User: What is the target, and where is the site?

Advisor: The target is an RNA polymerase sequence from the Bacillus cereus group, possibly a single domain. The site is an acidic patch beside a partly hydrophobic helical surface, bordered by loops.

User: The binder is a nanobody, numbered sequentially like the target.

Target: MRNVEELKGKSIEELNMPKGTIMLLQQNNVHTLYDLLQKTEDDFMQMVGVPQRRDTEGVHIVKRYFGRKELHLTLLEIEKYKVEYNIQ

Starting nanobody: QVQLVESGGGSVQAGGSLRLSCAASGSISSIRKMGWFRQAPGKEREGVAALLIKYGLTYYADSVKGRFTVSLDNAKNTVYLQMNSLKPEDTALYYCAASRSRTSLLIRPSEVDYWGQGTQVTVSA

Here is the predicted structure of the unmutated complex.
């Protein structure tokens, strides 16, 4: 029987999602699959990333937000793990 | 505390269309998702389409993608299922479903908090 505590040792880098979405989650203190499962839809949609872009004029900060596409992909991955670990 | 009332079921020939409606009433402020499940005789109840109300996110079972469309009229608290290009295998009892969950898609029957009574859809060859 699988224990949900095992997910504390599993990185969100195992998720089948774009690297940019994974980095956004990490910037918002989501690092493990256990962390991911503690978040609600509202938590995700409030996440802000601060990616930096460097060019000849200096460092530019471009804010990123968790959008509906990212939410959809993330919820589908969460559903897979809920089924595997029998989480409601 | 939540009532779901379906309507719009019936019989049609293959290739035809139907539009199902589900009116929600009662303590509906806590409902986060609404959608449709179906159950054919001898089969398990399966998710067909769902809508995450706050963010407008929709999903569809692979068997209905491109043919069915779920939508919501917030003013009437009514969710619709537009069913086009109907096939005999779409014959089933269709249930409106609602969930308070803040974390789940409405894919599995175990995620449903409120069920409607069901409306029959029959598609003839």
């Amino acid at each position: 029987m699988r224990n949900v505590e095992e997910l504390k040792g599993k990185s969100i880098e195992e998720l089948n999602m774009p690297k940019g979405t994974i980095m956004l989650l990490q910037q918002n203190n989501v690092h493990t699959l256990y962390d991911l499962l503690q978040k609600t839809e509202d938590d995700f949609m409030q996440m802000v990333g601060v990616p930096q872009r460097r060019d000849t004029e200096g460092v530019h900060i471009v804010k990123r937000y968790f959008g509906r596409k990212e939410l959809h992909l993330t919820l589908l991955e969460i559903e897979k793990y809920k089924v595997e670990y029998n989480i409601q | 505390q939540v009532q779901l009332v379906e309507s719009g079921g019936g019989s049609v020939q293959a290739g035809g269309s139907l539009r199902l409606s589900c009116a929600a009433s009662g303590s509906i402020s806590s409902i986060r998702k609404m959608g449709w499940f179906r159950q054919a005789p001898g089969k398990e109840r399966e998710g067909v389409a769902a809508l995450l109300i706050k963010y407008g996110l929709t999903y569809y079972a692979d068997s209905v993608k491109g043919r069915f469309t779920v939508s919501l009229d917030n003013a009437k608290n009514t969710v619709y299922l537009q069913m086009n290009s109907l096939k005999p295998e779409d014959t089933a009892l269709y249930y409106c479903a609602a969930s308070r969950s803040r974390t789940s898609l409405l894919i599995r029957p175990s995620e449903v908090d409120y069920w409607g009574q069901g409306t029959q859809v029959t598609v003839s060859a």

How do they meet?

Advisor: All structures and binding effects here are computed, with no binder made or measured. The binder's K33 in CDR1 and K54 in CDR2 form salt bridges with target E41 and D42, respectively, and its Y55 packs alongside. CDR3 reaches from target T40 across L75, L76, E79, K82 and V83.

User: What does S104D do in CDR3?

Advisor: It makes binding far less likely, by the model. The serine only grazes target E41, E79 and K82, and with aspartate there is no reliable pose. A negative charge near those glutamates is plausibly repelled.

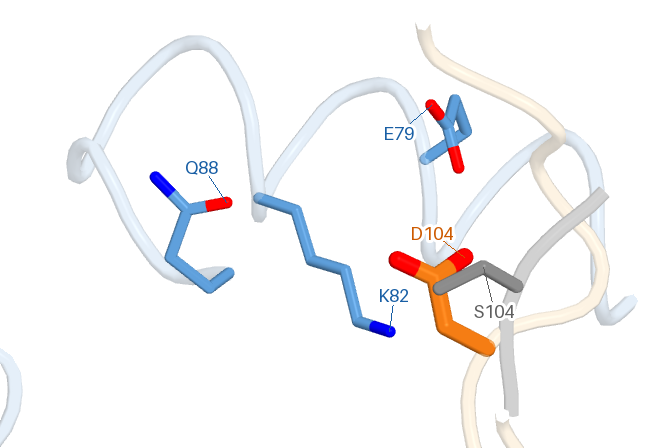
S104D is overlaid on the earlier pose near target E79, K82 and Q88, with the old side chain gray, the new one orange and the target blue. These views use one predicted model apiece and draw its polar contacts as dashes; the description keeps to bonds found in a majority of the models.

User: And Y55Q, in CDR2?

Advisor: This is predicted to destabilize the complex severely. Tyrosine packs against target E41, M45 and L71 and hydrogen-bonds to D42, with a backbone hydrogen bond to R68. Glutamine yields no dependable pose, perhaps because it lacks the broad ring for that packing.

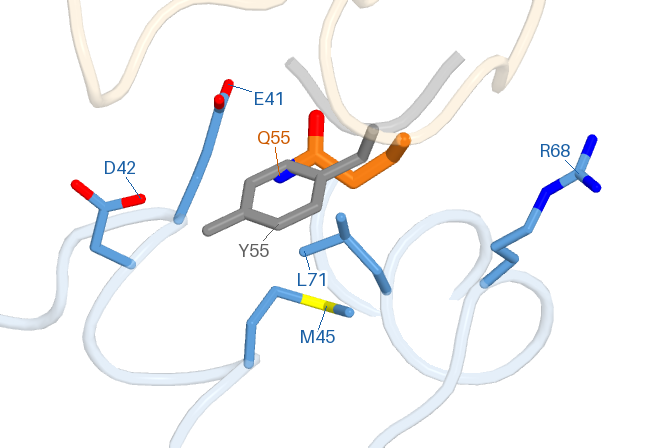
Y55Q is shown with target E41, D42, M45, R68 and L71.

User: How does S110L fare in CDR3?

Advisor: By the model, the design is more likely to bind, and it becomes the running best. Serine hardly reaches target Q88, whereas leucine packs against it, probably adding buried surface at the site's edge.

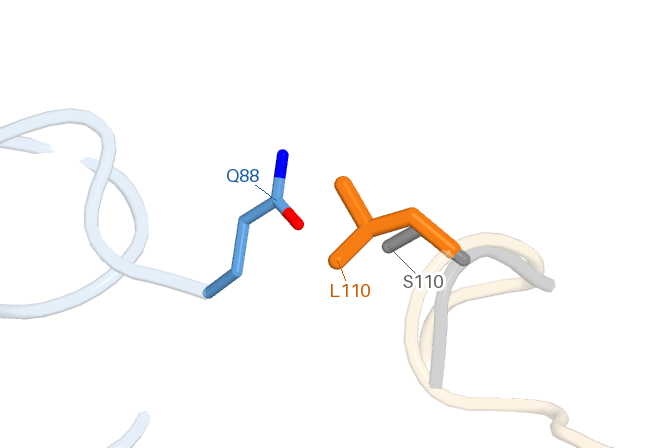
S110L is shown beside target Q88.

User: What about S104I on that background?

Advisor: A large destabilization is predicted. In the running best, the serine hydrogen-bonds to target K82; isoleucine cannot, and the model settles on no clear pose. Together with S104D, this suggests a preference for something small, polar and uncharged.

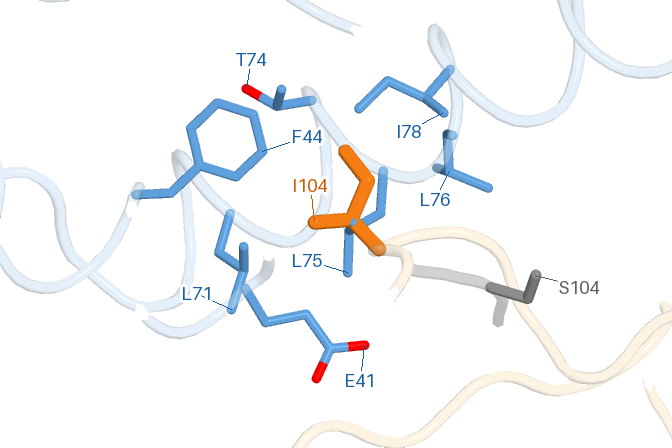
S104I is overlaid on the earlier pose with target E41, F44, L71, T74, L75, L76 and I78.

User: What comes of G56S+Y59F in CDR2?

Advisor: The pair is predicted to stabilize the complex and joins the running best. Neither original residue holds a steady target contact. Now S56 makes a backbone hydrogen bond to target R68, and F59 packs on H72 and L76. Dropping the hydroxyl may suit that nonpolar surface, though either mutation could supply the gain.

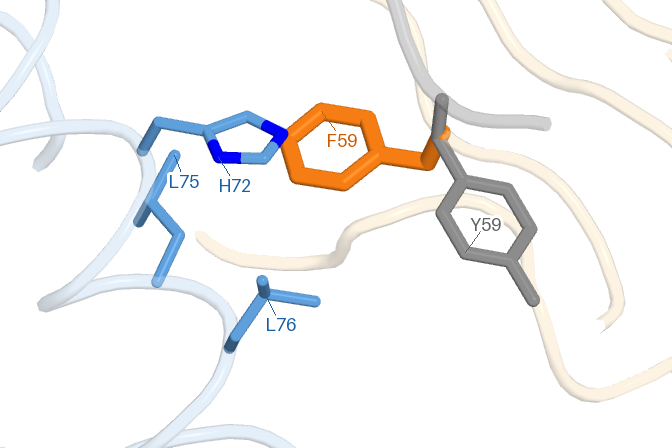
Y59F is shown with target H72, L75 and L76.

User: What does L110F do?

Advisor: The predicted likelihood of binding is essentially unchanged, so leucine stays. Phenylalanine also packs on target Q88, while the binder's T103 loses a hydrogen bond to target K82. The extra bulk appears to buy nothing.

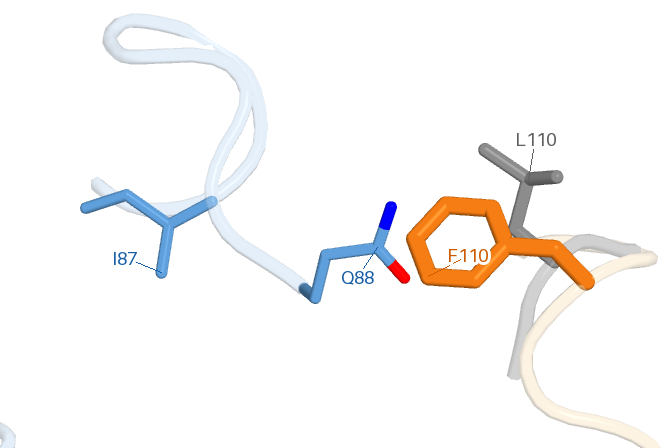
L110F is shown with target I87 and Q88.

User: How about Y55W?

Advisor: The design is much less likely to bind, by the model. Tryptophan packs on target D42, M45 and L71, but the E41 packing and the hydrogen bonds to D42 and R68 disappear. The binder's R32 also loses a salt bridge with E41. An aromatic ring alone seems insufficient.

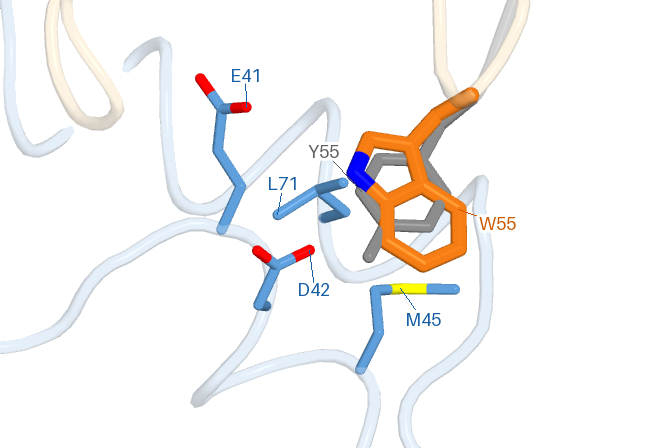
Y55W is shown with target E41, D42, M45 and L71.

User: And F59I+R108S, spanning CDR2 and CDR3?

Advisor: Together they are predicted to destabilize the complex. Isoleucine keeps target H72 but loses L76. Serine gives up arginine's salt bridge with target E79 and hydrogen bond to the I87 backbone. The binder's L52 and L57 also slip off E41 and R68, respectively. Both new side chains may be too short, but their effects cannot be separated.

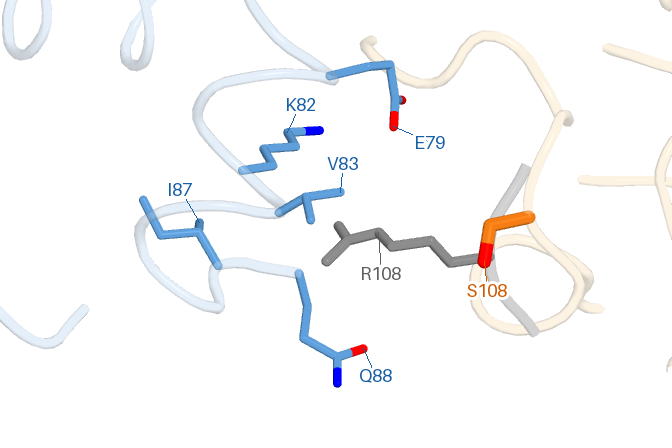
R108S is shown with target E79, K82, V83, I87 and Q88.

User: What happens with Y55L?

Advisor: Binding becomes far less likely, by the model, and no trustworthy pose emerges. Leucine could in principle suit target M45 and L71, but it has neither tyrosine's flat ring nor a hydroxyl for D42.

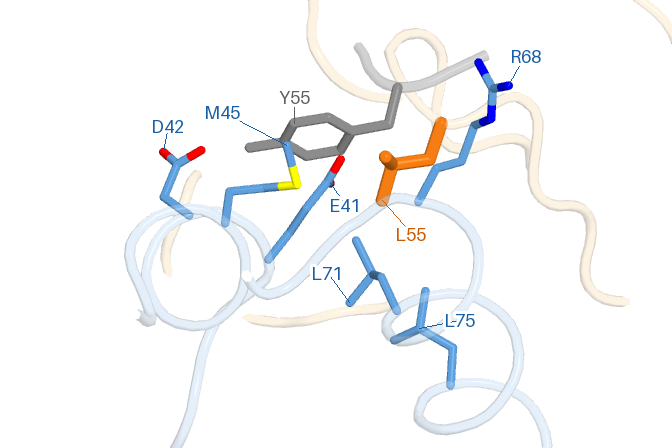
Y55L is shown with target E41, D42, M45, R68, L71 and L75.

User: What about K54R+S101K, in CDR2 and CDR3?

Advisor: The model finds this design less likely to bind. Arginine preserves the salt bridge with target D42, while K101 finds no lasting partner where serine brushes E41. The binder's R102 loses its backbone-to-backbone hydrogen bond with E41. The added charge may disturb CDR3, although either mutation could be responsible.

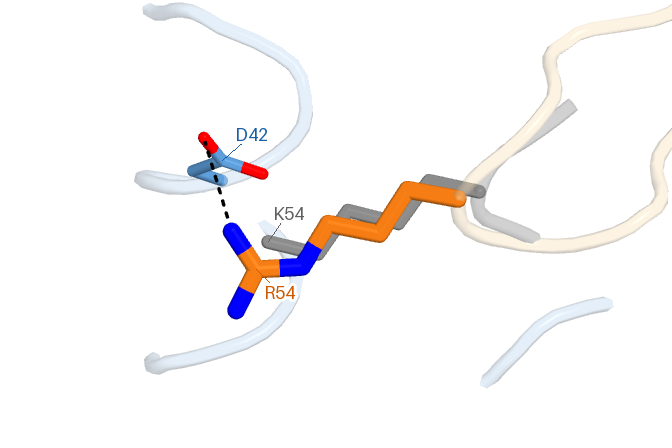
K54R is shown beside target D42.

User: How does E111S turn out in CDR3?

Advisor: It is predicted to stabilize the complex and is carried into the running best. The glutamate sits close to target E79, another negative charge. Serine makes no steady target contact, so the benefit probably comes from relieving repulsion. The binder's S104 also regains its hydrogen bond to target K82.

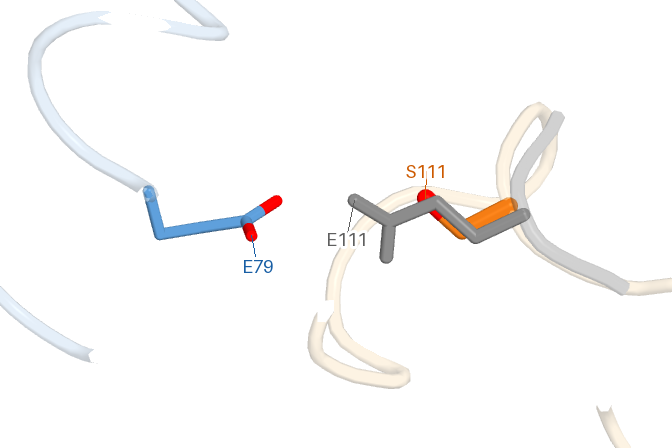
E111S is shown near target E79.

User: And L57R+R108V?

Advisor: This design is far less likely to bind, by the model. In the running best, L57 in CDR2 packs on target R68, L71 and H72, while R108 engages E79, V83 and the I87 backbone. The variant has no reliable pose. Placing a positive charge beside R68 and removing one beside E79 could each hurt.

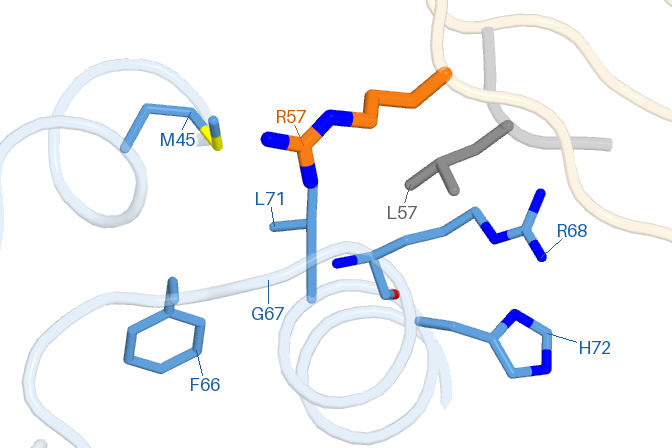
L57R is shown with target M45, F66, G67, R68, L71 and H72.

User: What does F59K do?

Advisor: The complex is predicted to be strongly destabilized. Lysine still packs on target L76 but loses H72. The binder's R32 salt bridge with E41 also goes, as do backbone hydrogen bonds from its S56 to R68 and T58 to H72. A nonpolar ring may help seat CDR2.

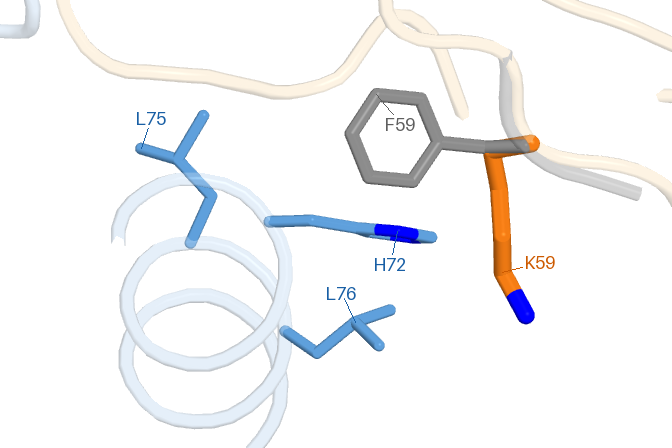
F59K is shown with target H72, L75 and L76.

User: How does I107F fare in CDR3?

Advisor: It leaves the design much less likely to bind, by the model. Isoleucine packs on target E79, which phenylalanine scarcely touches. The binder's F59 picks up target L75, but its S104 loses the bond to K82. The ring may fit poorly and shift the loop.

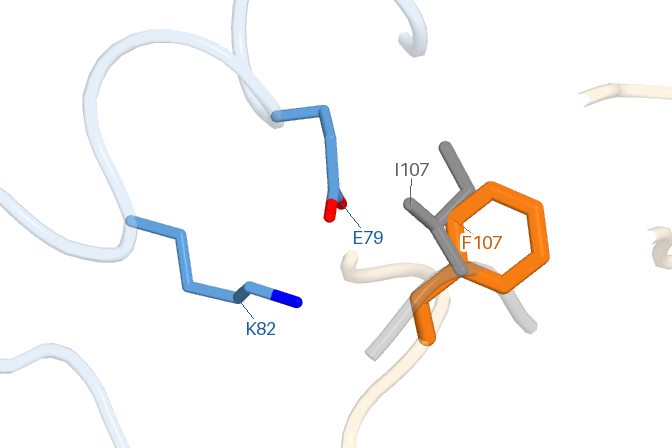
I107F is shown with target E79 and K82.

User: What about K33R in CDR1?

Advisor: The prediction is a large destabilization. Arginine keeps lysine's salt bridge with target E41, and the binder's L110 loses its packing on Q88. These contacts do not explain so big a drop.

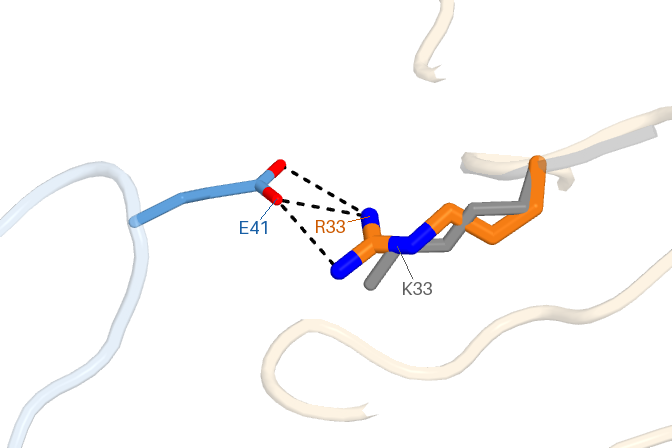
K33R is shown beside target E41.

User: And T103E in CDR3?

Advisor: It is predicted to destabilize the complex greatly. Glutamate trades threonine's packing on target T40 for a salt bridge with K82, and the binder's F59 gains L75. However, the binder's R102 loses its backbone bond with E41, L105 leaves E79, and R108 leaves V83. The new bridge seems to cost CDR3 its wider fit.

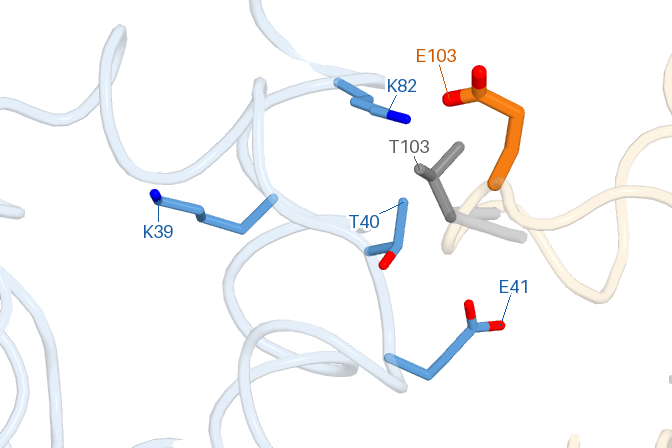
T103E is shown with target K39, T40, E41 and K82.

User: What comes of L52A+Y55H in CDR2?

Advisor: By the model, binding is far less likely. Histidine retains tyrosine's hydrogen bonds to target D42 and R68 and its packing on M45 and L71, but not on E41. Alanine hardly reaches E41, where leucine packs. The binder's R32 bridge to E41 and T58 bond to H72 vanish too. Thinner coverage of E41 may matter, but neither mutation is isolated.

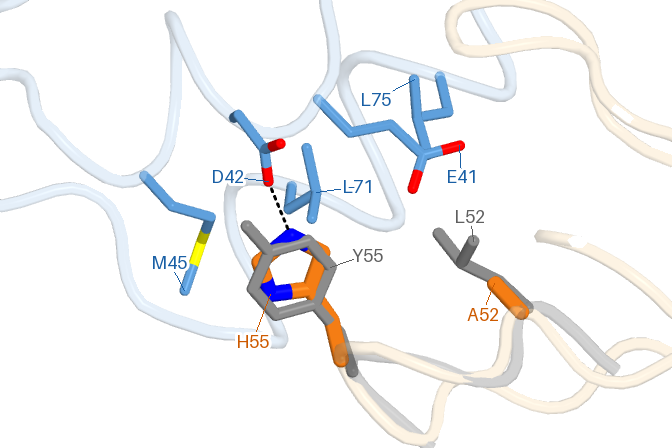
L52A+Y55H is shown with target E41, D42, M45, L71 and L75.

User: How about K33T+L110H?

Advisor: A severe destabilization is predicted, with no convincing pose. Threonine cannot form lysine's salt bridge with target E41, and histidine puts a more polar group where leucine packs on Q88. Either change could contribute.

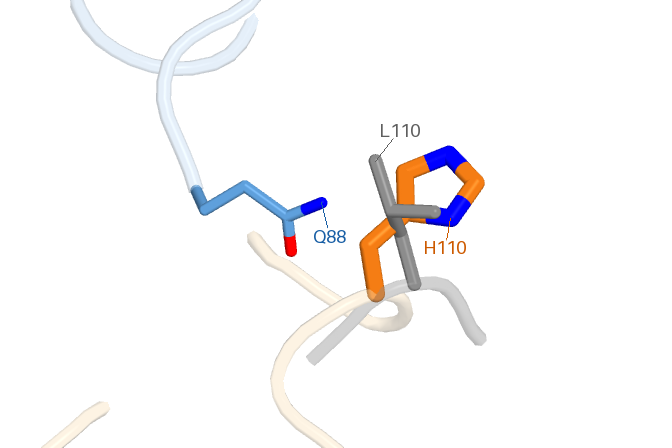
L110H is overlaid on the earlier pose beside target Q88.

User: Which design is best overall?

Advisor: The one carrying G56S+Y59F+S110L+E111S. By the model, it is far more likely to bind than the starting nanobody, and its interface is predicted with confidence.

Its sequence is: QVQLVESGGGSVQAGGSLRLSCAASGSISSIRKMGWFRQAPGKEREGVAALLIKYSLTFYADSVKGRFTVSLDNAKNTVYLQMNSLKPEDTALYYCAASRSRTSLLIRPLSVDYWGQGTQVTVSA

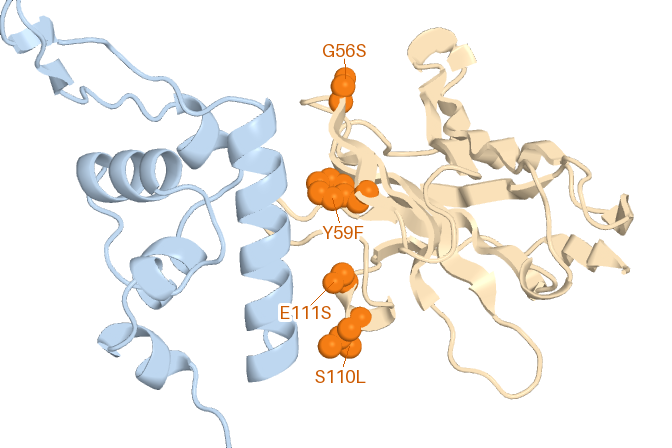
The whole final complex is shown with the target pale blue, the binder pale orange and side chains that differ from the start as orange spheres.

User: What does this target want from a binder?

Advisor: The predictions favor positive charges facing its acidic residues: binder R32, K33 and K54 at target E41 and D42, and R108 at E79. They also favor tyrosine at binder position 55, which combines packing on target E41, M45 and L71 with a hydrogen bond to D42.

Along the helical surface, the favored design uses nonpolar L57, F59, L105 and I107, supported by backbone hydrogen bonds from S56, T58 and R102. Small, neutral polar residues suit binder positions 103 and 104, and leucine or phenylalanine at 110 covers target Q88.

The predictions argue against acidic residues at binder positions 103, 104 and 111, and against replacing Y55. They also disfavor isoleucine at 104, phenylalanine at 107, lysine at 59 and arginine at 33. Keeping or adding a salt bridge does not help the modelled complex when the surrounding fit is lost.